Student: What is the target, and where does the binder sit?

Tutor: It is a GON domain-containing protein from Methanobacterium, possibly just one domain of it. The site combines helical surfaces with a glycine-rich loop.

Student: The target sequence is: MGNEKLITCCGLYCGDCYGYNGKIASLAGKLNEELDNTNFKKNADHFAAIPFFNEFKNYDSFVDVLKTLKRLTCEGCGDGGGPAFCEIRKCCGEKEIMGCWECGEFKSCKKLNFLNATHGDAHIKNLDVLKEKGVEKFVNGDRCW

The starting design, a 79-residue minibinder, is: GSASEEEQERALAEFEEFREVMEYVEENGDDSNGMRVFERLLSEFEEKLEAFEESPDDEELTEELEELAQKLAFRAVPQ

Modelled complex:
């Protein structure tokens, strides 16, 4: 069952977000814990000296990436998370609307363009569904990310 | 081994520069509840930075500041 509280002003759904669902962070944390518990660095240093195992020269950098990944979590835009500055969240608050699907201008709104680099037009497609089919069908149906 | 005095001074300068950038982000953020986590993290960062100024060779404080910096940076950029 979908959760309507996870719908954001811009049409993205926090349930589809790696930061909110935390799966990448959880897997990175578990892997980091296992590597630390087994003191795998000693094996990695040994392997780095062997031909065809040059990838292990990057072991310390790899662990740095794991530690970073486990910290990429988000509380959700509705619970004090999300971007520290968001023109969309501000605009919807000022208009006293639940989200951009209640605004007649969302298909041409330039404020939404910052999402294009990472989401293409997924947020616009989602806003179309929210407007045409409502929140209940949106959370229980197919969504774009 | 422990970080040298030069490494400690560079770390402090980097954390102070980062604090200034994050304060700028906070000043330009909205006043909604969406800023609450960012504001809490920045307050924690500032408190630990003061402690770090007194003990810049403390490896645990260094790690805590790096973690808070990454959490702040993640929330300062578009997702």
């Amino acid at each position: 069952m979908g959760n309507e509280k996870l719908i954001t002003c811009c049409g993205l759904y926090c349930g589809d977000c790696y930061g909110y669902n935390g799966k990448i962070a959880s897997l990175a944390g578990k892997l980091n814990e296992e590597l630390d518990n087994t003191n795998f660095k000693k094996n990695a240093d040994h392997f780095a000296a062997i031909p065809f195992f040059n990838e292990f020269k990057n072991y310390d950098s790899f662990v740095d990436v794991l530690k970073t990944l486990k910290r990429l979590t988000c509380e959700g835009c509705g619970d004090g998370g999300g971007p520290a500055f968001c023109e969309i969240r501000k605009c919807c608050g000022e208009k006293e609307i639940m989200g951009c699907w209640e605004c007649g201008e969302f298909k041409s709104c330039k404020k939404l363009n910052f999402l294009n680099a990472t989401h293409g037009d997924a947020h616009i497609k989602n806003l179309d569904v929210l407007k045409e089919k409502g929140v209940e069908k949106f959370v229980n149906g197919d969504r774009c990310w | 081994g422990s970080a040298s005095e030069e490494e400690q001074e560079r770390a402090l300068a980097e954390f102070e520069e980062f604090r200034e950038v994050m304060e700028y982000v906070e000043e330009n953020g909205d006043d909604s509840n969406g800023m609450r986590v960012f504001e809490r993290l920045l307050s924690e960062f500032e408190e630990k930075l003061e402690a770090f100024e007194e003990s810049p060779d403390d490896e645990e404080l260094t790690e805590e500041l790096e973690e808070l910096a990454q959490k702040l940076a993640f929330r300062a950029v578009p997702q």

How do they meet?

Tutor: The binder's helix 3 lies against the target's Y18, T68, R71 and L72, while its helix 2 meets the target's loop at E75, G80 and A84. All structures and binding effects here are computed rather than measured, so they may be mistaken.

Student: The first trial is F38I+Q79R. What happens?

Tutor: The pair is computed to be unfavorable. In the starting design, F38 in helix 2 rests on the target's A84, and the terminal Q79 makes a backbone hydrogen bond to the target's T118. The variant cannot be placed reliably, so its contacts are unknown, and neither substitution can be blamed alone. The starting design remains the current lead.

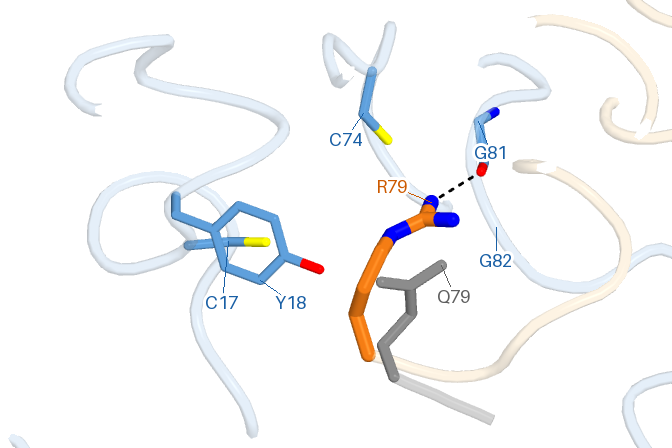
Q79R, with the old side chain gray, the new one orange, and the target's C17, Y18, C74, G81 and G82 blue. The close-ups each come from a single predicted structure, whose polar contacts are dashed; a bond that most other predictions lack is treated as absent in the text.

Student: What about V25H, in helix 1?

Tutor: This is computed to be favorable and becomes the current lead. V25 only grazes the target's A84, whereas H25 lies against the target's F85 and hydrogen-bonds to its K90. Binder residues V21, M35 and F38 also gain contact with F85, though some contacts elsewhere go, including binder S32's hydrogen bond to the target's R89. Histidine's larger, polar ring probably suits a spot with both aromatic and charged neighbors.

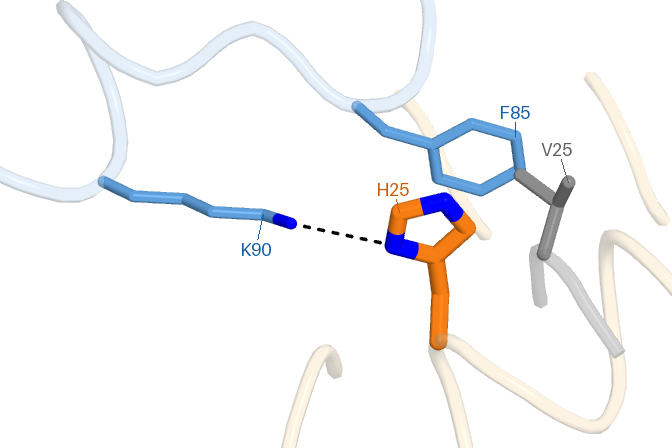
V25H beside the target's F85 and K90, with the old binder laid onto the new pose.

Student: And M35S+A76L?

Tutor: Together they are computed to be favorable, and both are carried forward. In helix 2, the small S35 touches the target's F85 just as M35 does. In helix 3, A76 has no steady partner, but L76 reaches that same ring. Binder Q79 trades contacts with the target's P83 and T118 for one with C17. Extra nonpolar cover for F85 may explain the gain, although this trial does not separate the substitutions.

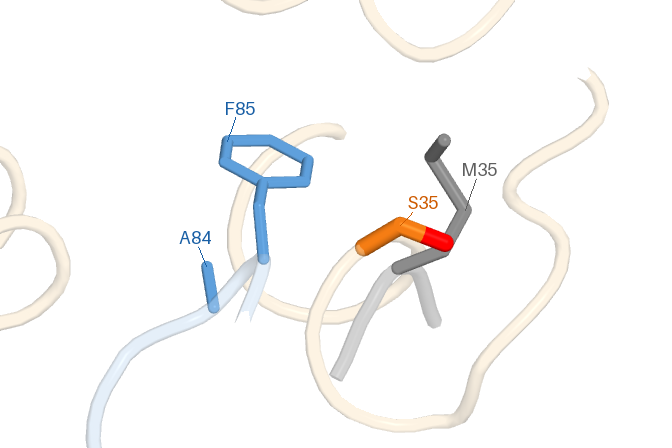
M35S with the target's A84 and F85.

Student: How does L76N fare?

Tutor: It is computed to be unfavorable, so leucine stays. Where L76 sits against the target's F85, N76 hardly meets it. Asparagine is similar in size but polar, which suggests that the ring is better served by a hydrocarbon side chain here.

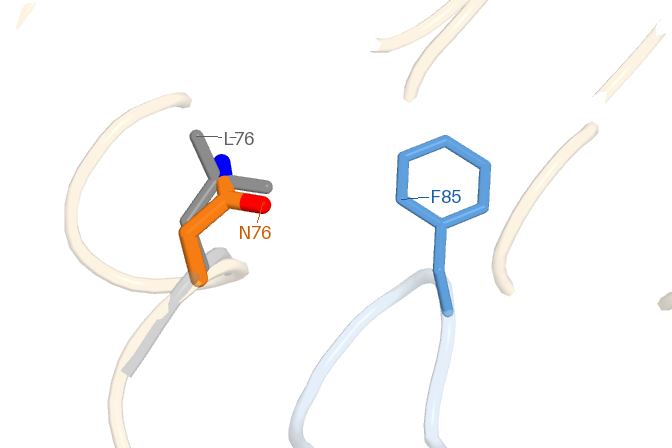
L76N with the target's F85.

Student: What does N33S do in helix 2?

Tutor: The effect is computed to be about neutral, and the current lead keeps N33. Asparagine skims the target's G78, D79 and G80, while serine hydrogen-bonds to the G80 backbone. Binder M22 also reaches the target's F85. Added contacts evidently need not improve a design.

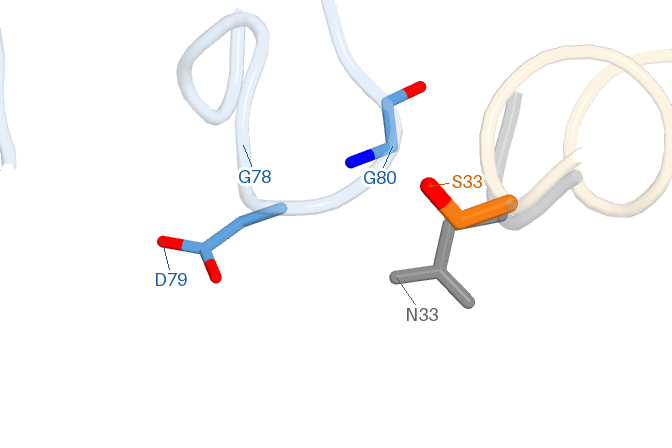
N33S with the target's G78, D79 and G80.

Student: What comes of S35E+F74I?

Tutor: That combination is computed to be strongly unfavorable and is dropped. In the current lead, S35 touches the target's F85, and F74 in helix 3 rests on the target's Y18 and L72. No dependable placement emerges for the variant. A charge beside F85 could be costly, as could losing the aromatic ring at binder position 74, but no new contacts are available to tell.

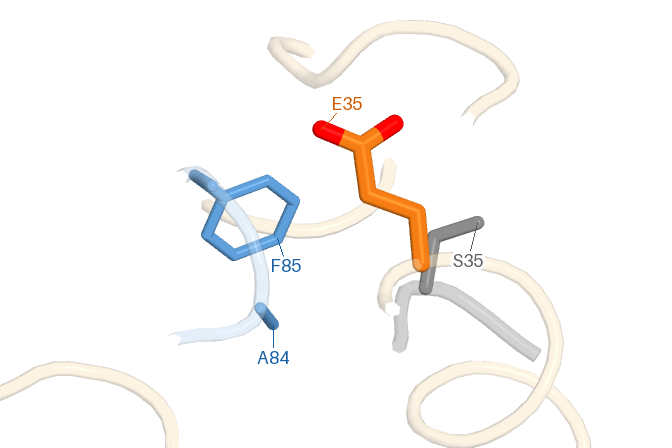
S35E with the target's A84 and F85.

Student: And F74V+Q79H?

Tutor: This pair too is computed to be strongly unfavorable, and neither is kept. V74 loses the target's Y18 and only brushes L72. At the binder's tail, Q79 touches the target's C17 and G82, while H79 touches C17, Y18 and C74. Binder M22 gains the target's F85, but binder E63 loses its salt bridge to the target's R71. Both trials that shrink F74 fare badly, hinting that its broad ring matters, though neither isolates it.

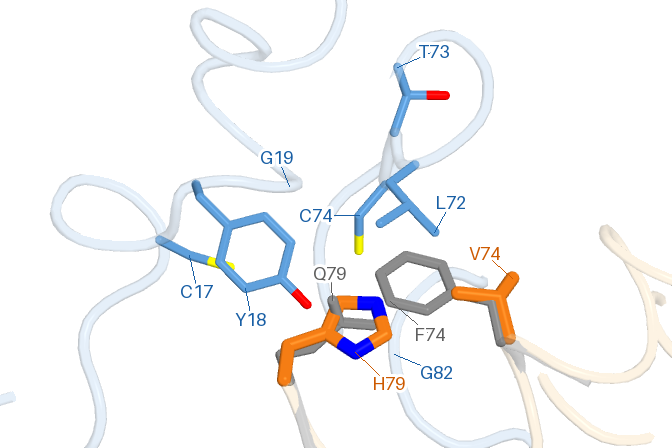
F74V+Q79H with target residues including C17, Y18, L72, C74 and G82.

Student: How about E66P+L76V, both in helix 3?

Tutor: The result is computed to be strongly unfavorable, leaving the current lead unchanged. P66 loses E66's salt bridge to the target's R71, and V76, shorter than leucine, scarcely reaches the target's A84 and F85. The binder shifts, gaining contacts with the target's E75, G80 and K90, while its V21 and S35 leave F85 and its E63 no longer pairs with R71. Proline may also distort the helix, but the substitutions' shares are unknown.

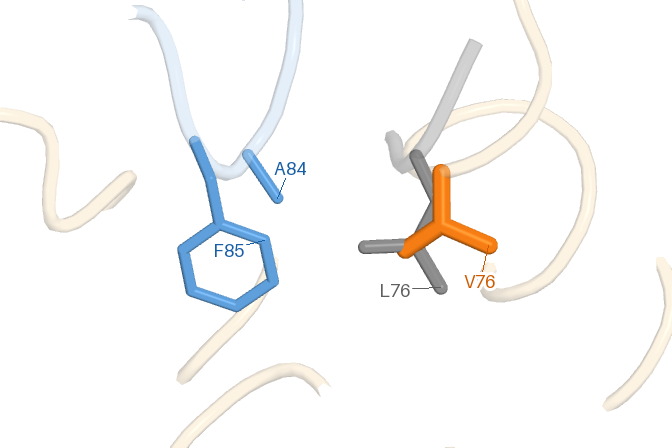
L76V with the target's A84 and F85.

Student: What does E66Q do on its own?

Tutor: It is computed to be unfavorable, so E66 stays. Glutamine has nearly glutamate's shape but no charge, and the salt bridge to the target's R71 gives way to no steady contact. The binder again shifts, picking up the target's E75, D79 and K90 while its V21 and S35 leave F85. The charge pair seems to help hold the binder in position.

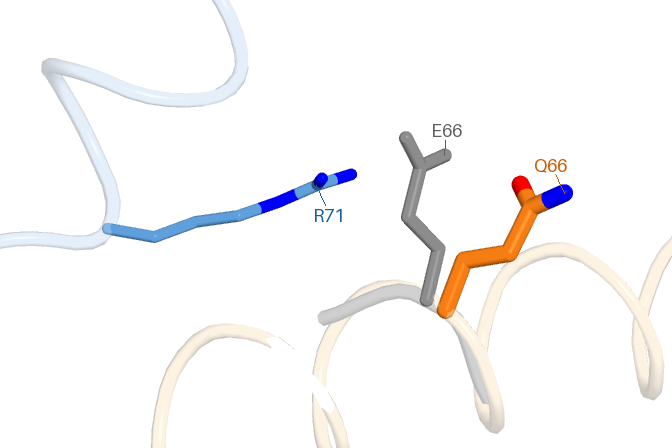
E66Q with the target's R71.

Student: And E67H, next along that helix?

Tutor: Histidine there is computed to be unfavorable and is not kept. Both side chains lie against the target's R71, but binder Q70 stops nestling against the target's T68. An acid may simply be a better neighbor for arginine, though the contacts do not settle the cause.

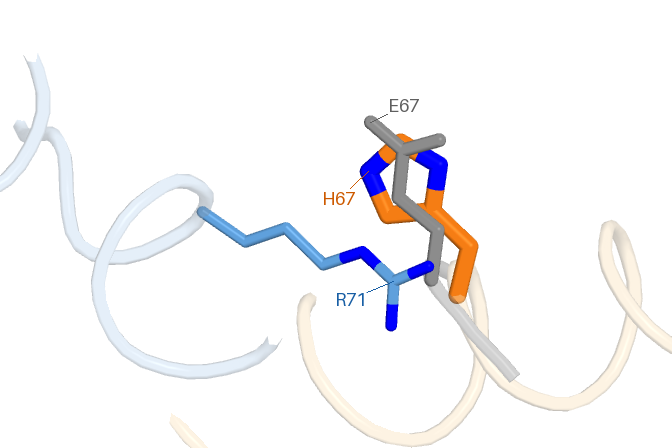
E67H with the target's R71.

Student: What happens with N33F?

Tutor: It is computed to make essentially no difference, and the current lead stands. F33 settles on the target's D79 and G80, which N33 only skims. Since a small polar residue and a large aromatic one both do about as well as asparagine, this position appears tolerant.

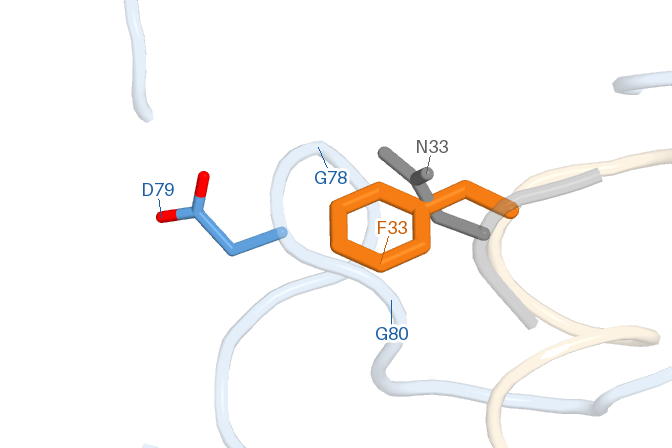
N33F with the target's G78, D79 and G80.

Student: How does V37S, in helix 2, turn out?

Tutor: This substitution is computed to be strongly unfavorable, so valine stays. V37 presses on the target's G80. S37 instead hydrogen-bonds to the target's E75 and, backbone to backbone, to G80, and binder R40 gains a salt bridge to E75. However, binder V21 and S35 lose the target's F85, and binder E63 loses its bridge to R71. The new polar contacts apparently cannot replace valine's nonpolar fit and the contacts lost with it.

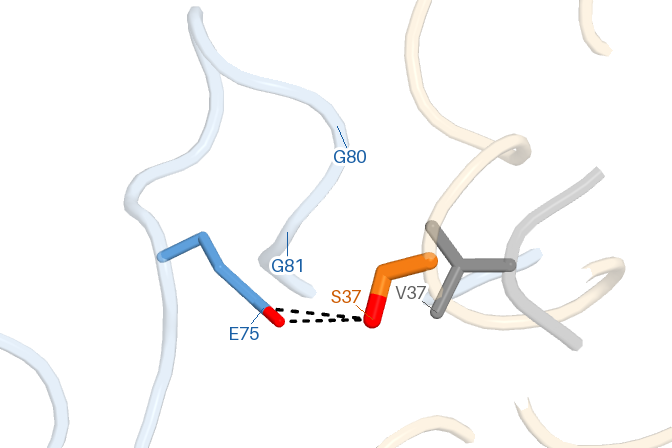
V37S with the target's E75, G80 and G81.

Student: What about N33L+R75Y?

Tutor: The two are computed to be unfavorable and are set aside. L33 lies more closely on the target's D79 and G80 than N33 does. In helix 3, Y75 keeps R75's backbone hydrogen bond with the target's A84 and leans on G81 and A84, but gives up the salt bridge to the target's E75. Binder E63 and Q70 also lose contacts with the target's R71 and T68, respectively. Given the tolerance at position 33, tyrosine is the likelier cause, though that is unproven.

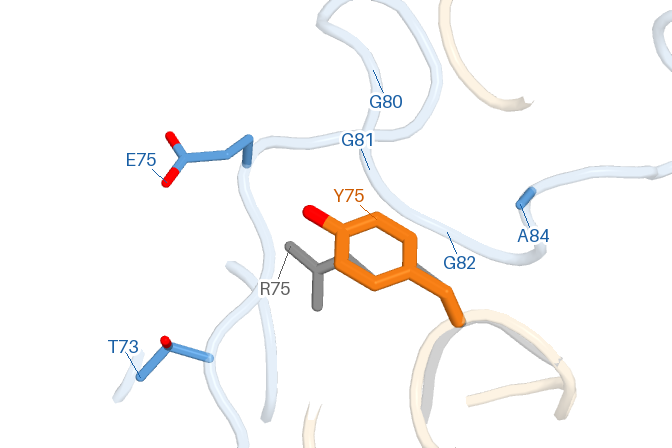
R75Y with the target's T73, E75, G80, G81, G82 and A84.

Student: And L41K+R75Q?

Tutor: This pair is computed to be favorable and joins the current lead. L41 in helix 2 has no steady target contact, but K41 takes over the salt bridge to the target's E75 from binder R75. Q75 hydrogen-bonds to the backbone of the target's G80 and G82 and rests on A84, keeping the backbone bond there. Binder F74 also gains the target's T73. The substitutions may cooperate, with lysine supplying the charge and glutamine matching the backbone that glycines leave exposed.

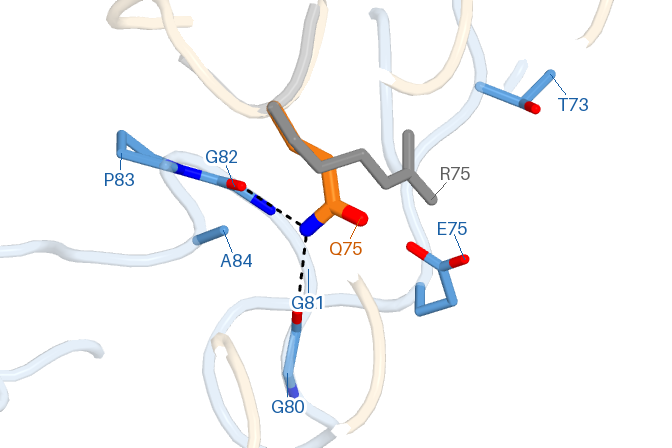
R75Q with target residues including E75, G80, G82 and A84.

Student: What is the outcome of F38I+P78D?

Tutor: It is computed to be strongly unfavorable, and both are discarded. In the current lead, F38 covers the target's A84 and F85, and P78 in the tail meets the target's F114. The variant's position is too uncertain to read contacts from. Lost nonpolar contact is plausible at either spot, but F38I never appears alone, so its own cost is unknown.

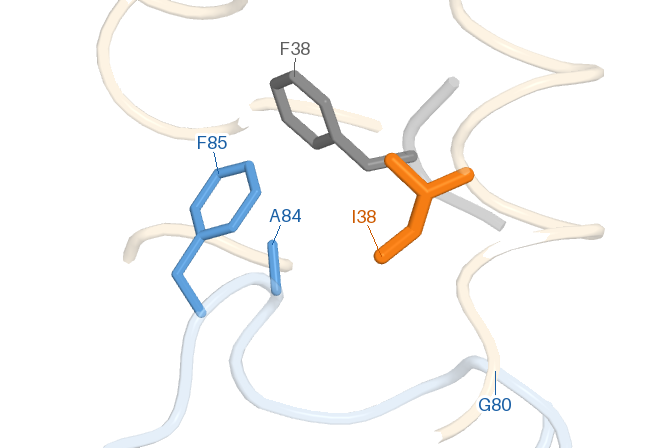
F38I with the target's G80, A84 and F85.

Student: How does G34D, in helix 2, do?

Tutor: Aspartate is computed to be strongly unfavorable, so glycine stays. G34 lightly brushes the target's G80, A84 and R89, while D34 presses on A84 and R89 and forms a salt bridge with R89. Meanwhile binder S35 loses its backbone hydrogen bond with A84, binder Q75 no longer rests on A84, and binder Q79 loses its backbone bond to the target's Y18. The added side chain may crowd a close fit, outweighing the new charge pair.

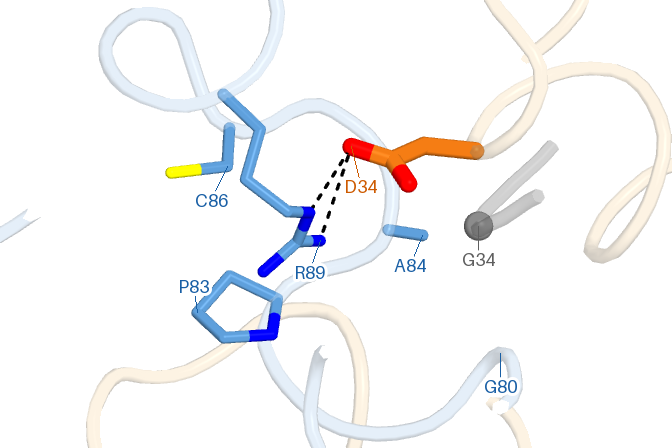
G34D with the target's G80, P83, A84, C86 and R89.

Student: Which design is best overall?

Tutor: The one carrying V25H+M35S+L41K+R75Q+A76L. It is computed to be far more favorable than the start, with a confidently predicted interface. Its sequence is: GSASEEEQERALAEFEEFREVMEYHEENGDDSNGSRVFERKLSEFEEKLEAFEESPDDEELTEELEELAQKLAFQLVPQ

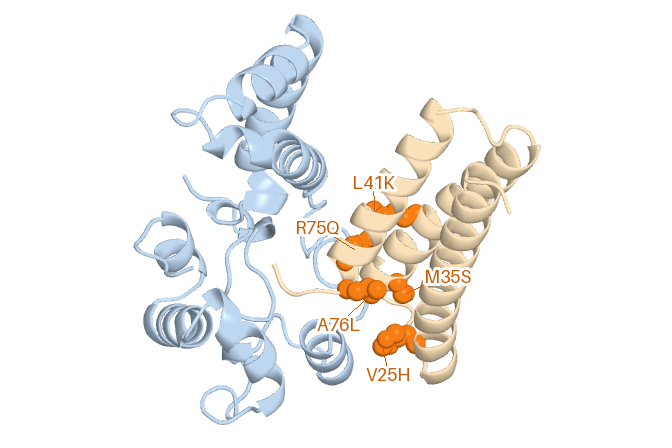
The whole final complex, with the target pale blue, the binder pale orange, and side chains that differ from the start as orange spheres.

Student: So what does this target want from a binder?

Tutor: The predictions favor surrounding the target's F85 with uncharged, largely nonpolar or ring-shaped side chains, here binder V21, H25, S35, F38 and L76. Single substitutions support histidine over valine at 25 and leucine over asparagine at 76. They also favor keeping an aromatic F74 against the target's Y18 and L72, and P78 against its F114, although that evidence comes only from paired substitutions.

Near the target's R71, the predictions favor acidic binder residues, E66 and E67, with E63 adding a salt bridge and Q70 hydrogen bonds. Along the glycine-rich loop, they favor a tiny G34, a nonpolar V37, and Q75 bonding to the target's backbone while K41 pairs with the target's E75. Binder position 33 has room to vary.

They disfavor aspartate at binder position 34, serine at 37, asparagine at 76 and removing the charge at 66 or 67. A new hydrogen bond or salt bridge is not expected to help binding when it disturbs the fit around the target's A84 and F85.